The surface this nanobody covered on the ANTAR domain-containing protein from Microlunatus elymi was partly helix and partly loop. The helices offered tyrosines and leucines bordered by charged side chains, and the chain's tail contributed a tryptophan. All structures and binding effects described here are computed estimates, which only experiments could confirm.

The target sequence: MRVESGAGGDQQVEFARAVDGSRPTREIIDLAALQEALAEAENEIASLRTALEANRVIAVALGILIERYGISQDTAFAYLKRLSQDNNRKLRDLAAELVDTGKLSDDGEVSWPDGP

The starting nanobody: QVQLVESGGGSVQAGGSLRLSCVASGDISFVYRMGWFRQAPGKEREGVAALNVDGGTTYYADSVKGRFTVSLDNAKNTVYLQMNSLKPEDTALYYCAAEVLDTRSPSVSRGPTYWGQGTQVTVSA

Computed backbone of the complex, before any changes:
């Protein structure tokens, strides 16, 4: 088994193609370079998917804050950022917790007039 | 922490007017709602008027609509309650109140977080 030498990742593949009905030419593609490029693309896709999921939960948290408190989107986002700073926690994690807990009513001693 | 200091209370005859002031200080960046409550002796504290700091939407108890006006001066961090056409039943200790977006916890809460010491309003017949 000669895989130990790392030869599995350093392969070249020849392709033959006809361009204009003449004799085929051969092109050499570095398989190791292709495999590295594919791995980088896959990692970038995974990173983008993670970011998209984080943005979605943050957007839901912003919506809860806007509806509950009657504040602007900018104020809601500034609040989440301050929460993140004051608690030394990632914004996504705080947003997720707010989404989970925002469905529960808290008892207040008194309520505002004609409250939301 | 937020500190609220009321002023402007006093005695007035029925039909008169008073203006209450409440100065907010401290960490007021995330005070989102301010307003006024009142408590007559032997009665429960009740909401009178409130204002959303962002956008300026106002809310009033039915018993004071058309007579009382809440307003905010952001430059002075002061909320006002203009009380017109006062009645003896408006006699109470008036409290300024504020609700903050809590920067320690992401929980959703209801009702005022901070209270002033109160200012007395007495309306004689």
């Amino acid at each position: 088994m000669r895989v130990e030498s790392g030869a599995g990742g350093d392969q070249q593949v020849e392709f033959a193609r006809a361009v204009d009905g003449s004799r085929p030419t051969r092109e050499i593609i570095d398989l190791a370079a292709l495999q590295e490029a594919l791995a980088e693309a896959e990692n970038e896709i995974a990173s983008l998917r993670t970011a998209l999921e984080a943005n979605r939960v943050i957007a839901v948290a912003l919506g809860i804050l806007i509806e509950r408190y009657g504040i602007s989107q900018d104020t809601a986002f500034a609040y989440l950022k301050r929460l993140s700073q004051d608690n030394n926690r990632k914004l996504r994690d705080l947003a997720a917790e707010l989404v989970d807990t925002g469905k529960l009513s808290d008892d207040g001693e008194v309520s505002w007039p004609d409250g939301p | 922490q937020v500190q609220l200091v009321e002023s402007g209370g006093g005695s007035v005859q029925a039909g008169g007017s008073l203006r209450l002031s409440c100065v907010a200080s401290g960490d007021i960046s995330f005070v989102y709602r301010m307003g006024w409550f009142r408590q007559a002796p032997g009665k429960e504290r009740e909401g009178v008027a409130a204002l959303n700091v962002d956008g300026g939407t106002t809310y009033y108890a039915d018993s004071v609509k058309g007579r009382f006006t809440v307003s905010l001066d952001n430059a002075k961090n002061t909320v006002y309650l203009q009380m017109n056409s006062l009645k003896p039943e408006d006699t109470a200790l008036y409290y300024c109140a504020a609700e903050v977006l809590d920067t320690r916890s992401p929980s959703v809460s209801r009702g005022p977080t901070y209270w002033g010491q109160g200012t007395q309003v007495t309306v004689s017949a």

Numbering runs sequentially along each chain, without an antibody scheme. Each variant was made from the incumbent, the best design so far, and compared with it. Changes were always in the binder, and carried forward only when a variant became the incumbent.

The first variant combined Y59F in CDR2 with T103I and R104K in CDR3. The binder's Tyr59 had rested on the target's Pro113 and Asp114. Its Thr103 had packed against target Tyr79 and Arg82 and hydrogen-bonded to Asp86, and the backbones of Thr103 and Arg104 both bonded to target Asn87. The variant ranked worse and could not be placed reliably. Isoleucine lacks threonine's hydroxyl, a possible cost, though any of the changes could have been responsible.

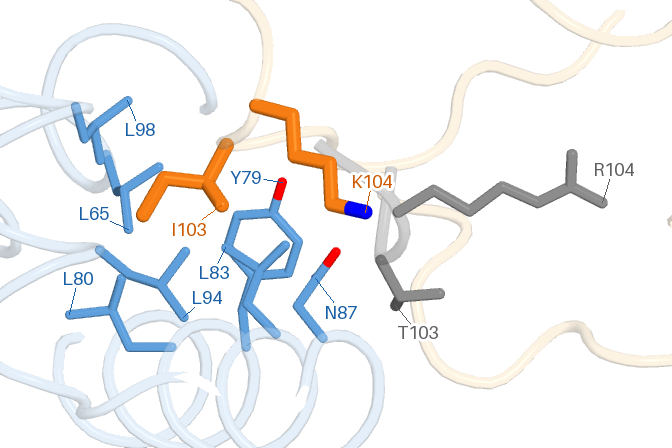
T103I and R104K, laid onto the earlier pose near target Tyr79, Leu83 and Asn87, with old side chains gray, new ones orange and target residues blue. These views use one predicted model apiece and draw its polar contacts as dashes; the text goes by what most predictions agree on, which may be fewer bonds.

Next came S29T in CDR1 and L101V in CDR3. The binder's Ser29 had only grazed the target's Arg82, while Leu101 lay against target Tyr69 and Tyr79. The modelled interface deteriorated, leaving no trustworthy pose. Valine may have been too short to fit well against both rings.

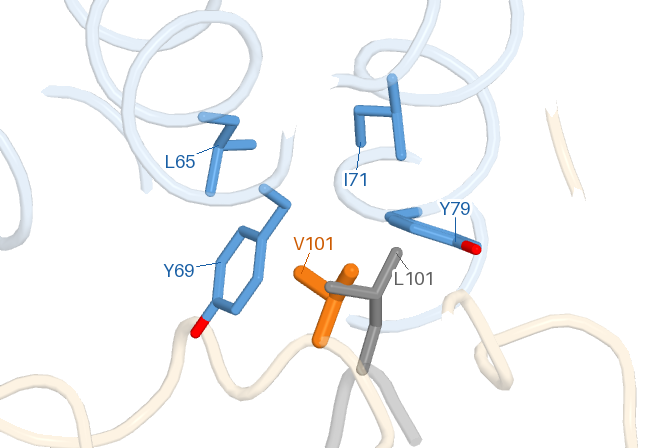
L101V beside target Tyr69 and Tyr79.

F30L and R33K in CDR1 were tried with V108D in CDR3. The binder's Phe30 had covered target Ala78, Tyr79 and Arg82, its Arg33 lay on Trp112, and its Val108 touched Arg68. The ranking held about level. Leu30 merely brushed target Arg82, Lys33 kept the tryptophan contact, and Asp108 made a backbone hydrogen bond to target Ser105. Gains and losses may have cancelled.

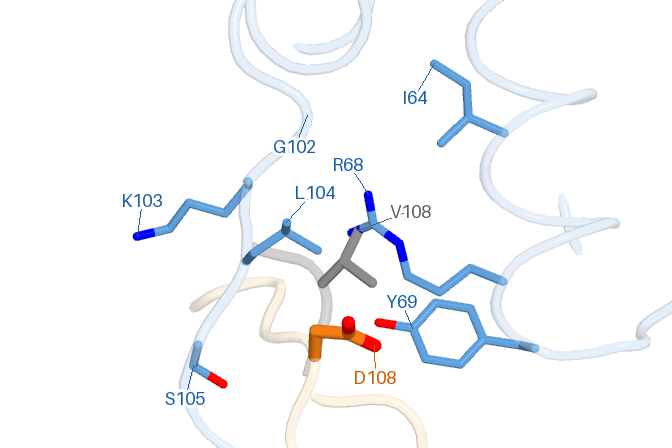
V108D near target Arg68, Leu104 and Ser105.

Y32F and L101Q altered two binder residues that shared the target's Tyr69. Tyr32, in CDR1, also touched target Ile71, and Leu101 reached target Tyr79. This pair ranked worse, and its position on the target was uncertain. A polar amide may suit those rings less well than leucine, although the lost tyrosine hydroxyl could also have mattered.

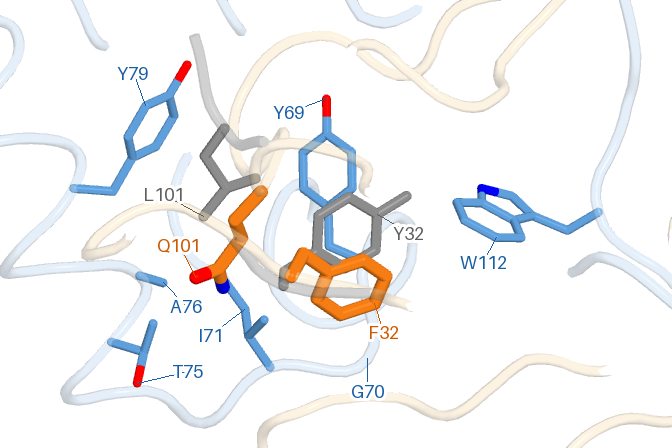
L101Q and Y32F, laid onto the earlier pose near target Tyr69, Ile71 and Tyr79.

R33W and G35L added bulk to CDR1 near the target's Trp112, which the binder's Arg33 had packed against and Gly35 had scarcely reached. The modelled interface deteriorated, and no dependable arrangement emerged. The larger side chains may have crowded the space that the target's tryptophan occupied.

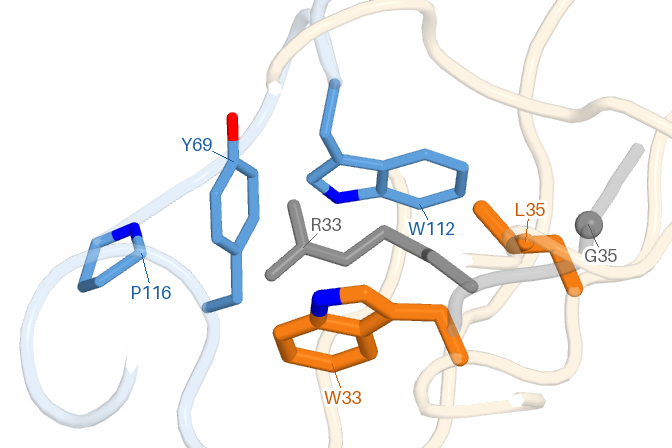
R33W and G35L around target Trp112, with Tyr69 and Pro116.

D27R reversed a CDR1 charge at the fringe of the target's Arg82, and V108M lengthened the binder residue touching target Arg68. The ranking was essentially unchanged. Met108 spread over target Arg68, Tyr69, Leu98 and Leu104 and paired its backbone with target Ser105. However, Arg27 put a positive charge near Arg82, and the binder's Tyr59 lost its contacts, perhaps offsetting the extra packing.

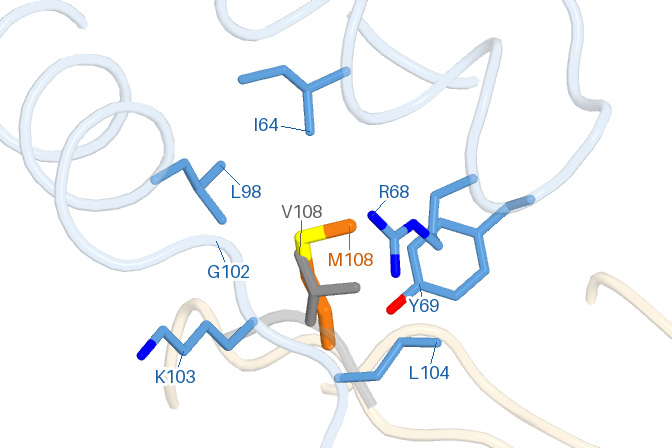
V108M among target Arg68, Tyr69, Leu98 and Leu104.

S105A and V108P both fell in CDR3, where Ser105 had made a backbone hydrogen bond to the target's Tyr79 and Val108 had leaned on target Arg68. The modelled interface improved, making this the incumbent. Ala105 kept the bond and Pro108 packed against target Leu104 and Ser105, although the binder's Tyr59 and Thr103 shed some contacts. Proline restricts the backbone and may have steadied the loop, but its effect was not isolated.

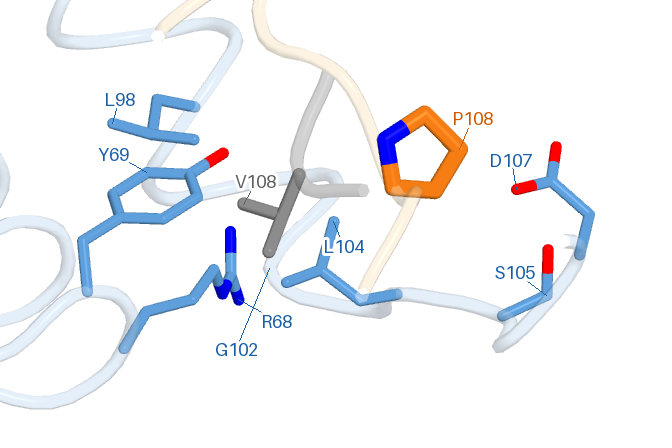
V108P near target Arg68, Leu104 and Ser105.

Another CDR3 variant joined E99R and P106Y to A105S, a return to serine. The binder's Glu99 had packed on and hydrogen-bonded to target Trp112, Ala105 had bonded through its backbone to Tyr79, and Pro106 had touched Leu83. It ranked better and took over as incumbent.

Tyr106 hydrogen-bonded to the target's Arg68 and packed against its Tyr69, Tyr79, Leu98 and Thr101. Arg99 stayed on the tryptophan without the hydrogen bond, and the restored Ser105 only skimmed the target. The binder's Thr113 gained a bond to target Glu109, while Thr103 lost one to Asp86. A large ring with a polar tip plausibly suited this mixed surface, though the gain belonged to the changes together.

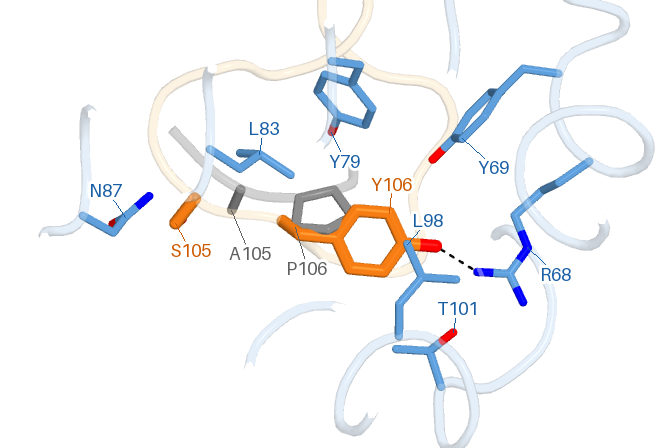
P106Y and A105S among target Arg68, Tyr69, Tyr79, Leu83 and Leu98.

F30Y added a hydroxyl to the binder ring lying on target Ala78, Tyr79 and Arg82. With it, S109L replaced a CDR3 serine whose backbone bonded to target Tyr69. The result ranked far worse, with no convincing pose. Either site may have lacked room, but there were no reliable contacts to check.

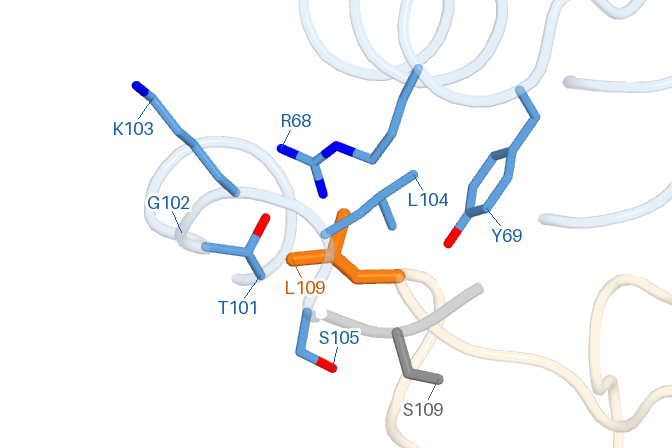
S109L, laid onto the earlier pose near target Arg68, Tyr69 and Leu104.

D102N, S105L and P108V followed, all in CDR3. The binder's Asp102 had bonded through its backbone to target Tyr79, Ser105 had lightly touched Leu83 and Asn87, and Pro108 had made backbone bonds to the target's Ser105. The modelled interface deteriorated. Asn102 and Leu105 behaved much like their predecessors, but Val108 traded those bonds for packing on target Leu98, and the binder's Thr113 lost its bond to Glu109. Removing proline may have loosened the loop.

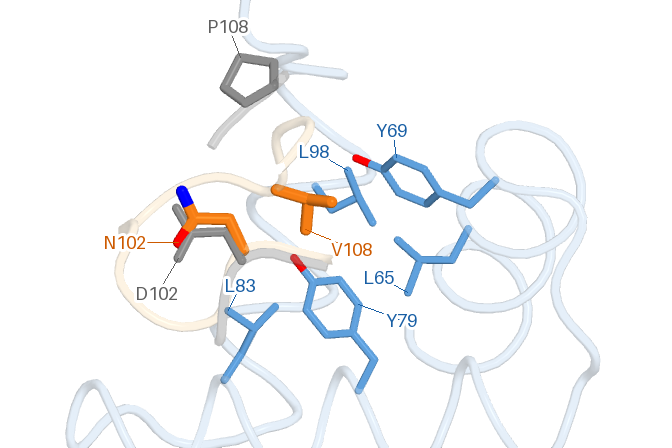
P108V and D102N near target Tyr79, Leu83 and Leu98, with the old binder laid onto the new pose.

D54V was paired with R99S. In CDR2, Asp54 had packed against the target's Ile71 and Ser72, hydrogen-bonding to Thr75 and to both the backbone and side chain of Ser72. The binder's Arg99 had lain on target Trp112. This variant ranked far worse. Val54 retained only packing on Ser72, whereas Ser99 stayed on the tryptophan and added a hydrogen bond. Despite new bonds elsewhere in CDR3, losing the aspartate's polar network was a likely cost.

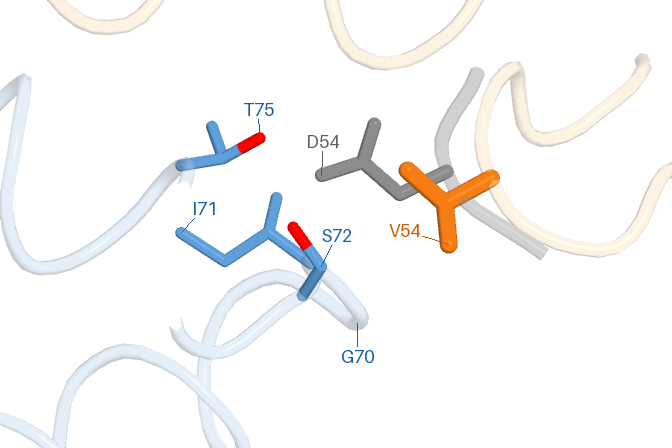
D54V facing target Ile71, Ser72 and Thr75.

D54E lengthened that same acid, bonded to target Ser72 and Thr75, while D102F put a ring where the binder's backbone met target Tyr79. The modelled interface deteriorated sharply. Yet Glu54 preserved the hydrogen bonds, as did Phe102. Both Glu54 and the binder's Tyr32 lost packing on target Ile71, so the longer acid may have disturbed the fit, but the contacts did not fully explain so large a drop.

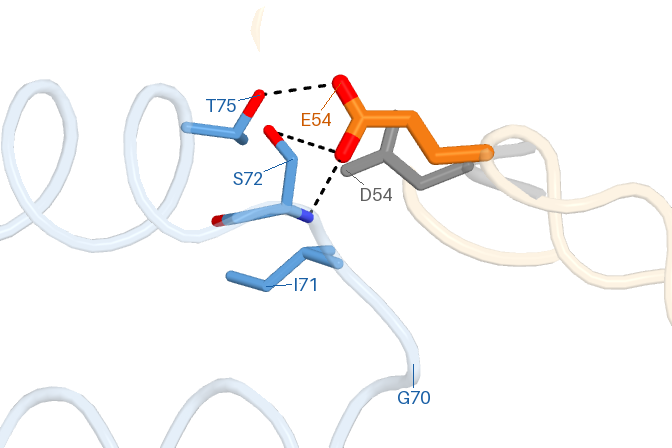
D54E beside target Ile71, Ser72 and Thr75.

F30D, N52S and D54N were then tried together. The binder's Phe30 had covered target Ala78, Tyr79 and Arg82, Asn52 in CDR2 had grazed Gly70, and Asp54 had held Ser72 and Thr75. The design ranked far worse and could not be positioned with confidence. Removing an aromatic contact while neutralizing the aspartate may have weakened two sites at once.

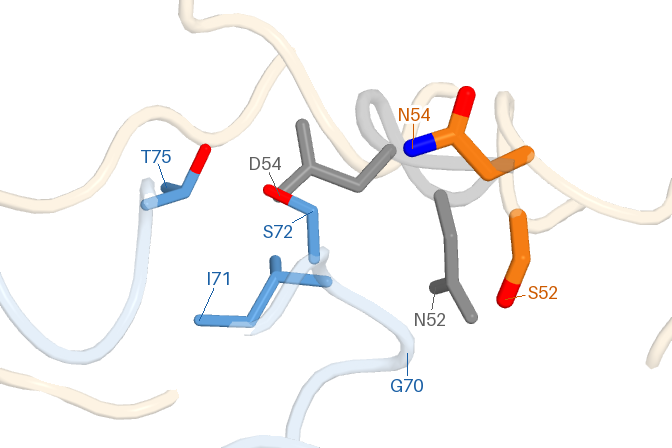
D54N and N52S near target Gly70, Ile71, Ser72 and Thr75.

Y59D replaced a binder tyrosine now resting on target Asp114 and Gly115, and S107M replaced a CDR3 serine that hardly reached target Tyr69. The modelled interface improved, and the pair entered the incumbent. Asp59 touched the target's Pro116, and Met107 packed against its Leu94, Glu97 and Leu98. The binder's Tyr106 gained a bond to target Glu97, Pro108 reached Leu65 and Arg110 met Tyr69, though a few contacts with the tail disappeared. Methionine's flexible, nonpolar chain probably suited the leucines, but it was never tested apart from Y59D.

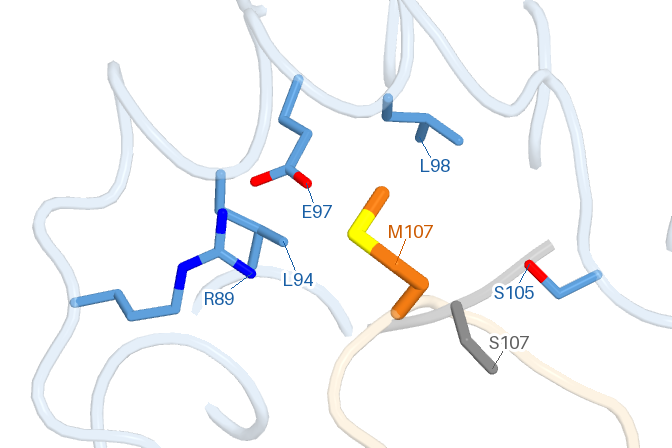
S107M against target Leu94, Glu97 and Leu98.

The next variant carried G35D, P108K and S109F. The binder's Gly35 had sat at the edge of target Trp112, and Pro108 now nestled among target Leu65, Tyr79, Leu83 and Leu104. Ser109 bonded to the target's Tyr79 and Glu109. The ranking fell steeply, and the pose shifted. Lys108 found no stable partner, while Phe109 packed on target Tyr69, Tyr79, Leu83 and Leu98. Asp35 met Trp112 as the binder's Ala97 and Arg99 lost it. Charges introduced at these largely nonpolar sites may have forced the rearrangement.

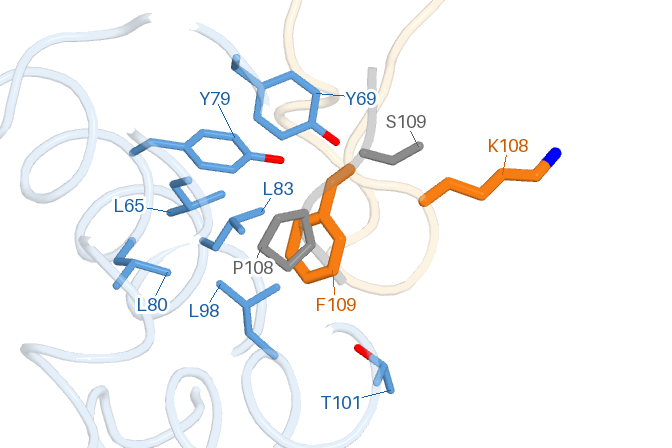
S109F and P108K among target Leu65, Tyr69, Tyr79, Leu83 and Leu98.

F30I and P108R changed the binder's ring on target Ala78, Tyr79 and Arg82 and its proline in the leucine-lined patch. The modelled interface deteriorated greatly, again with a shifted pose. Ile30 just brushed target Arg82, and Arg108 made only a backbone bond to target Ser105. A new salt bridge from the binder's Asp27 to Arg82 did not compensate. Since Leu30 had lost similar packing in a variant that held level, replacing the proline seemed the likelier cause.

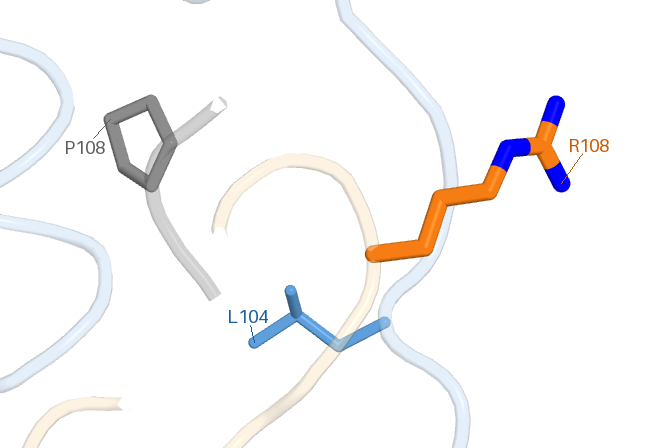
P108R near target Leu104, with the old binder laid onto the new pose.

D27Y, Y106D and R110W came as a set. The binder's Asp27 had barely reached target Arg82, and Tyr106 had packed on and bonded to Arg89 and Glu97. Its Arg110, in CDR3, lay on target Tyr69 and formed a salt bridge with target Asp106, despite the like charge of nearby Arg68. This ranked far worse. Tyr27 bonded to Arg82 and Trp110 spread over target Tyr69 and Leu104 through Asp107, but the binder's new Asp106 made only glancing contacts. The added packing apparently could not replace the tyrosine and the salt bridge.

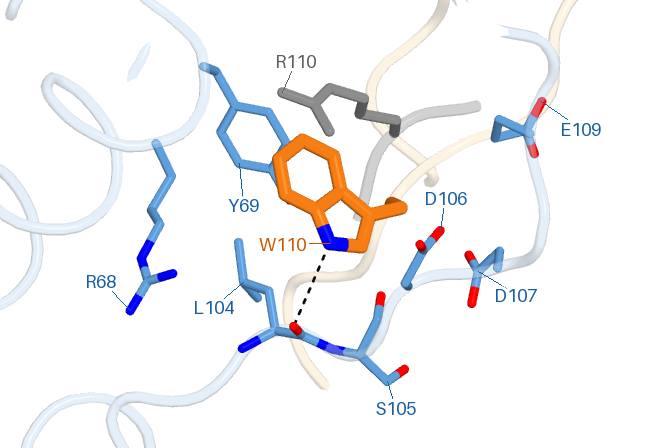
R110W near target Arg68, Tyr69, Leu104 and Asp106.

D54N, L101A and R110F altered the binder's aspartate at target Ser72 and Thr75, its leucine on Tyr69 and Tyr79, and its arginine paired with target Asp106. The modelled interface deteriorated markedly. Asn54 kept its packing but no hydrogen bonds, and Ala101 still touched both tyrosines. Phe110 packed widely, including on target Arg68, Tyr69 and Leu104, without the salt bridge. The lost polar pairings plausibly outweighed that extra contact.

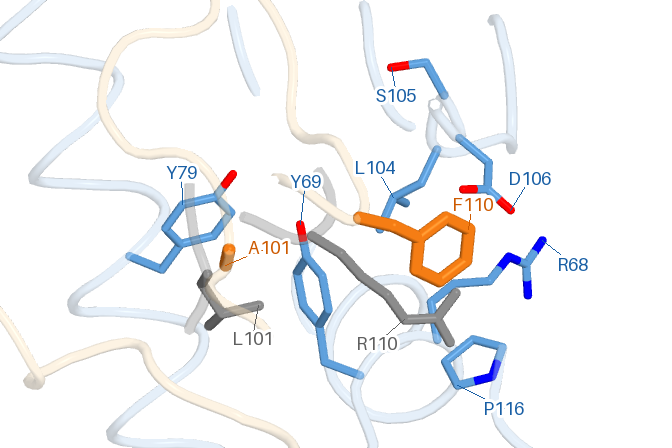
R110F and L101A near target Arg68, Tyr69, Tyr79 and Asp106.

The best design overall was the one that introduced Y59D and S107M, having inherited E99R, P106Y and V108P. It ranked far better than the start, and its predicted interface was moderately confident.

Its sequence: QVQLVESGGGSVQAGGSLRLSCVASGDISFVYRMGWFRQAPGKEREGVAALNVDGGTTDYADSVKGRFTVSLDNAKNTVYLQMNSLKPEDTALYYCAARVLDTRSYMPSRGPTYWGQGTQVTVSA

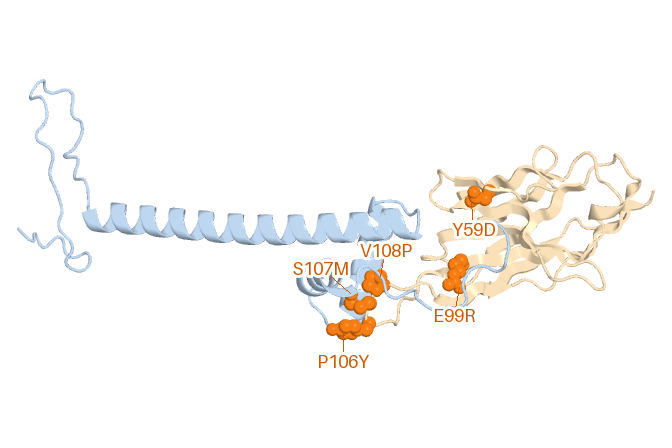
The whole final complex, with the target pale blue, the binder pale orange and side chains that differ from the start as orange spheres.

Although no change was tested alone, the predictions favored a CDR3 fitted closely to the target's nonpolar helical surface. That meant a leucine at binder position 101 against target Tyr69 and Tyr79, a tyrosine at 106 reaching Arg89 and Glu97, a flexible hydrophobic chain at 107 on Leu94 and Leu98, and a proline at 108 among Leu65, Tyr79, Leu83 and Leu104.

Around this core, they favored specific polar partners: the binder's Asp54 for target Ser72 and Thr75, its Arg110 for target Asp106, and its Arg99 and Ser109 for target Glu109. The target's Trp112 was cradled by the binder's Arg33, Phe37, Ala50, Ala97 and Arg99, while binder Phe30 and Tyr32 covered target Tyr79 and Ile71, respectively.

The predictions argued against replacing the binder's Asp54, even with glutamate or asparagine, or putting a positive charge at position 108. They also disfavored crowding positions 35 and 109, shortening Leu101, and trading the Arg110 salt bridge for an aromatic ring, however much surface that ring covered.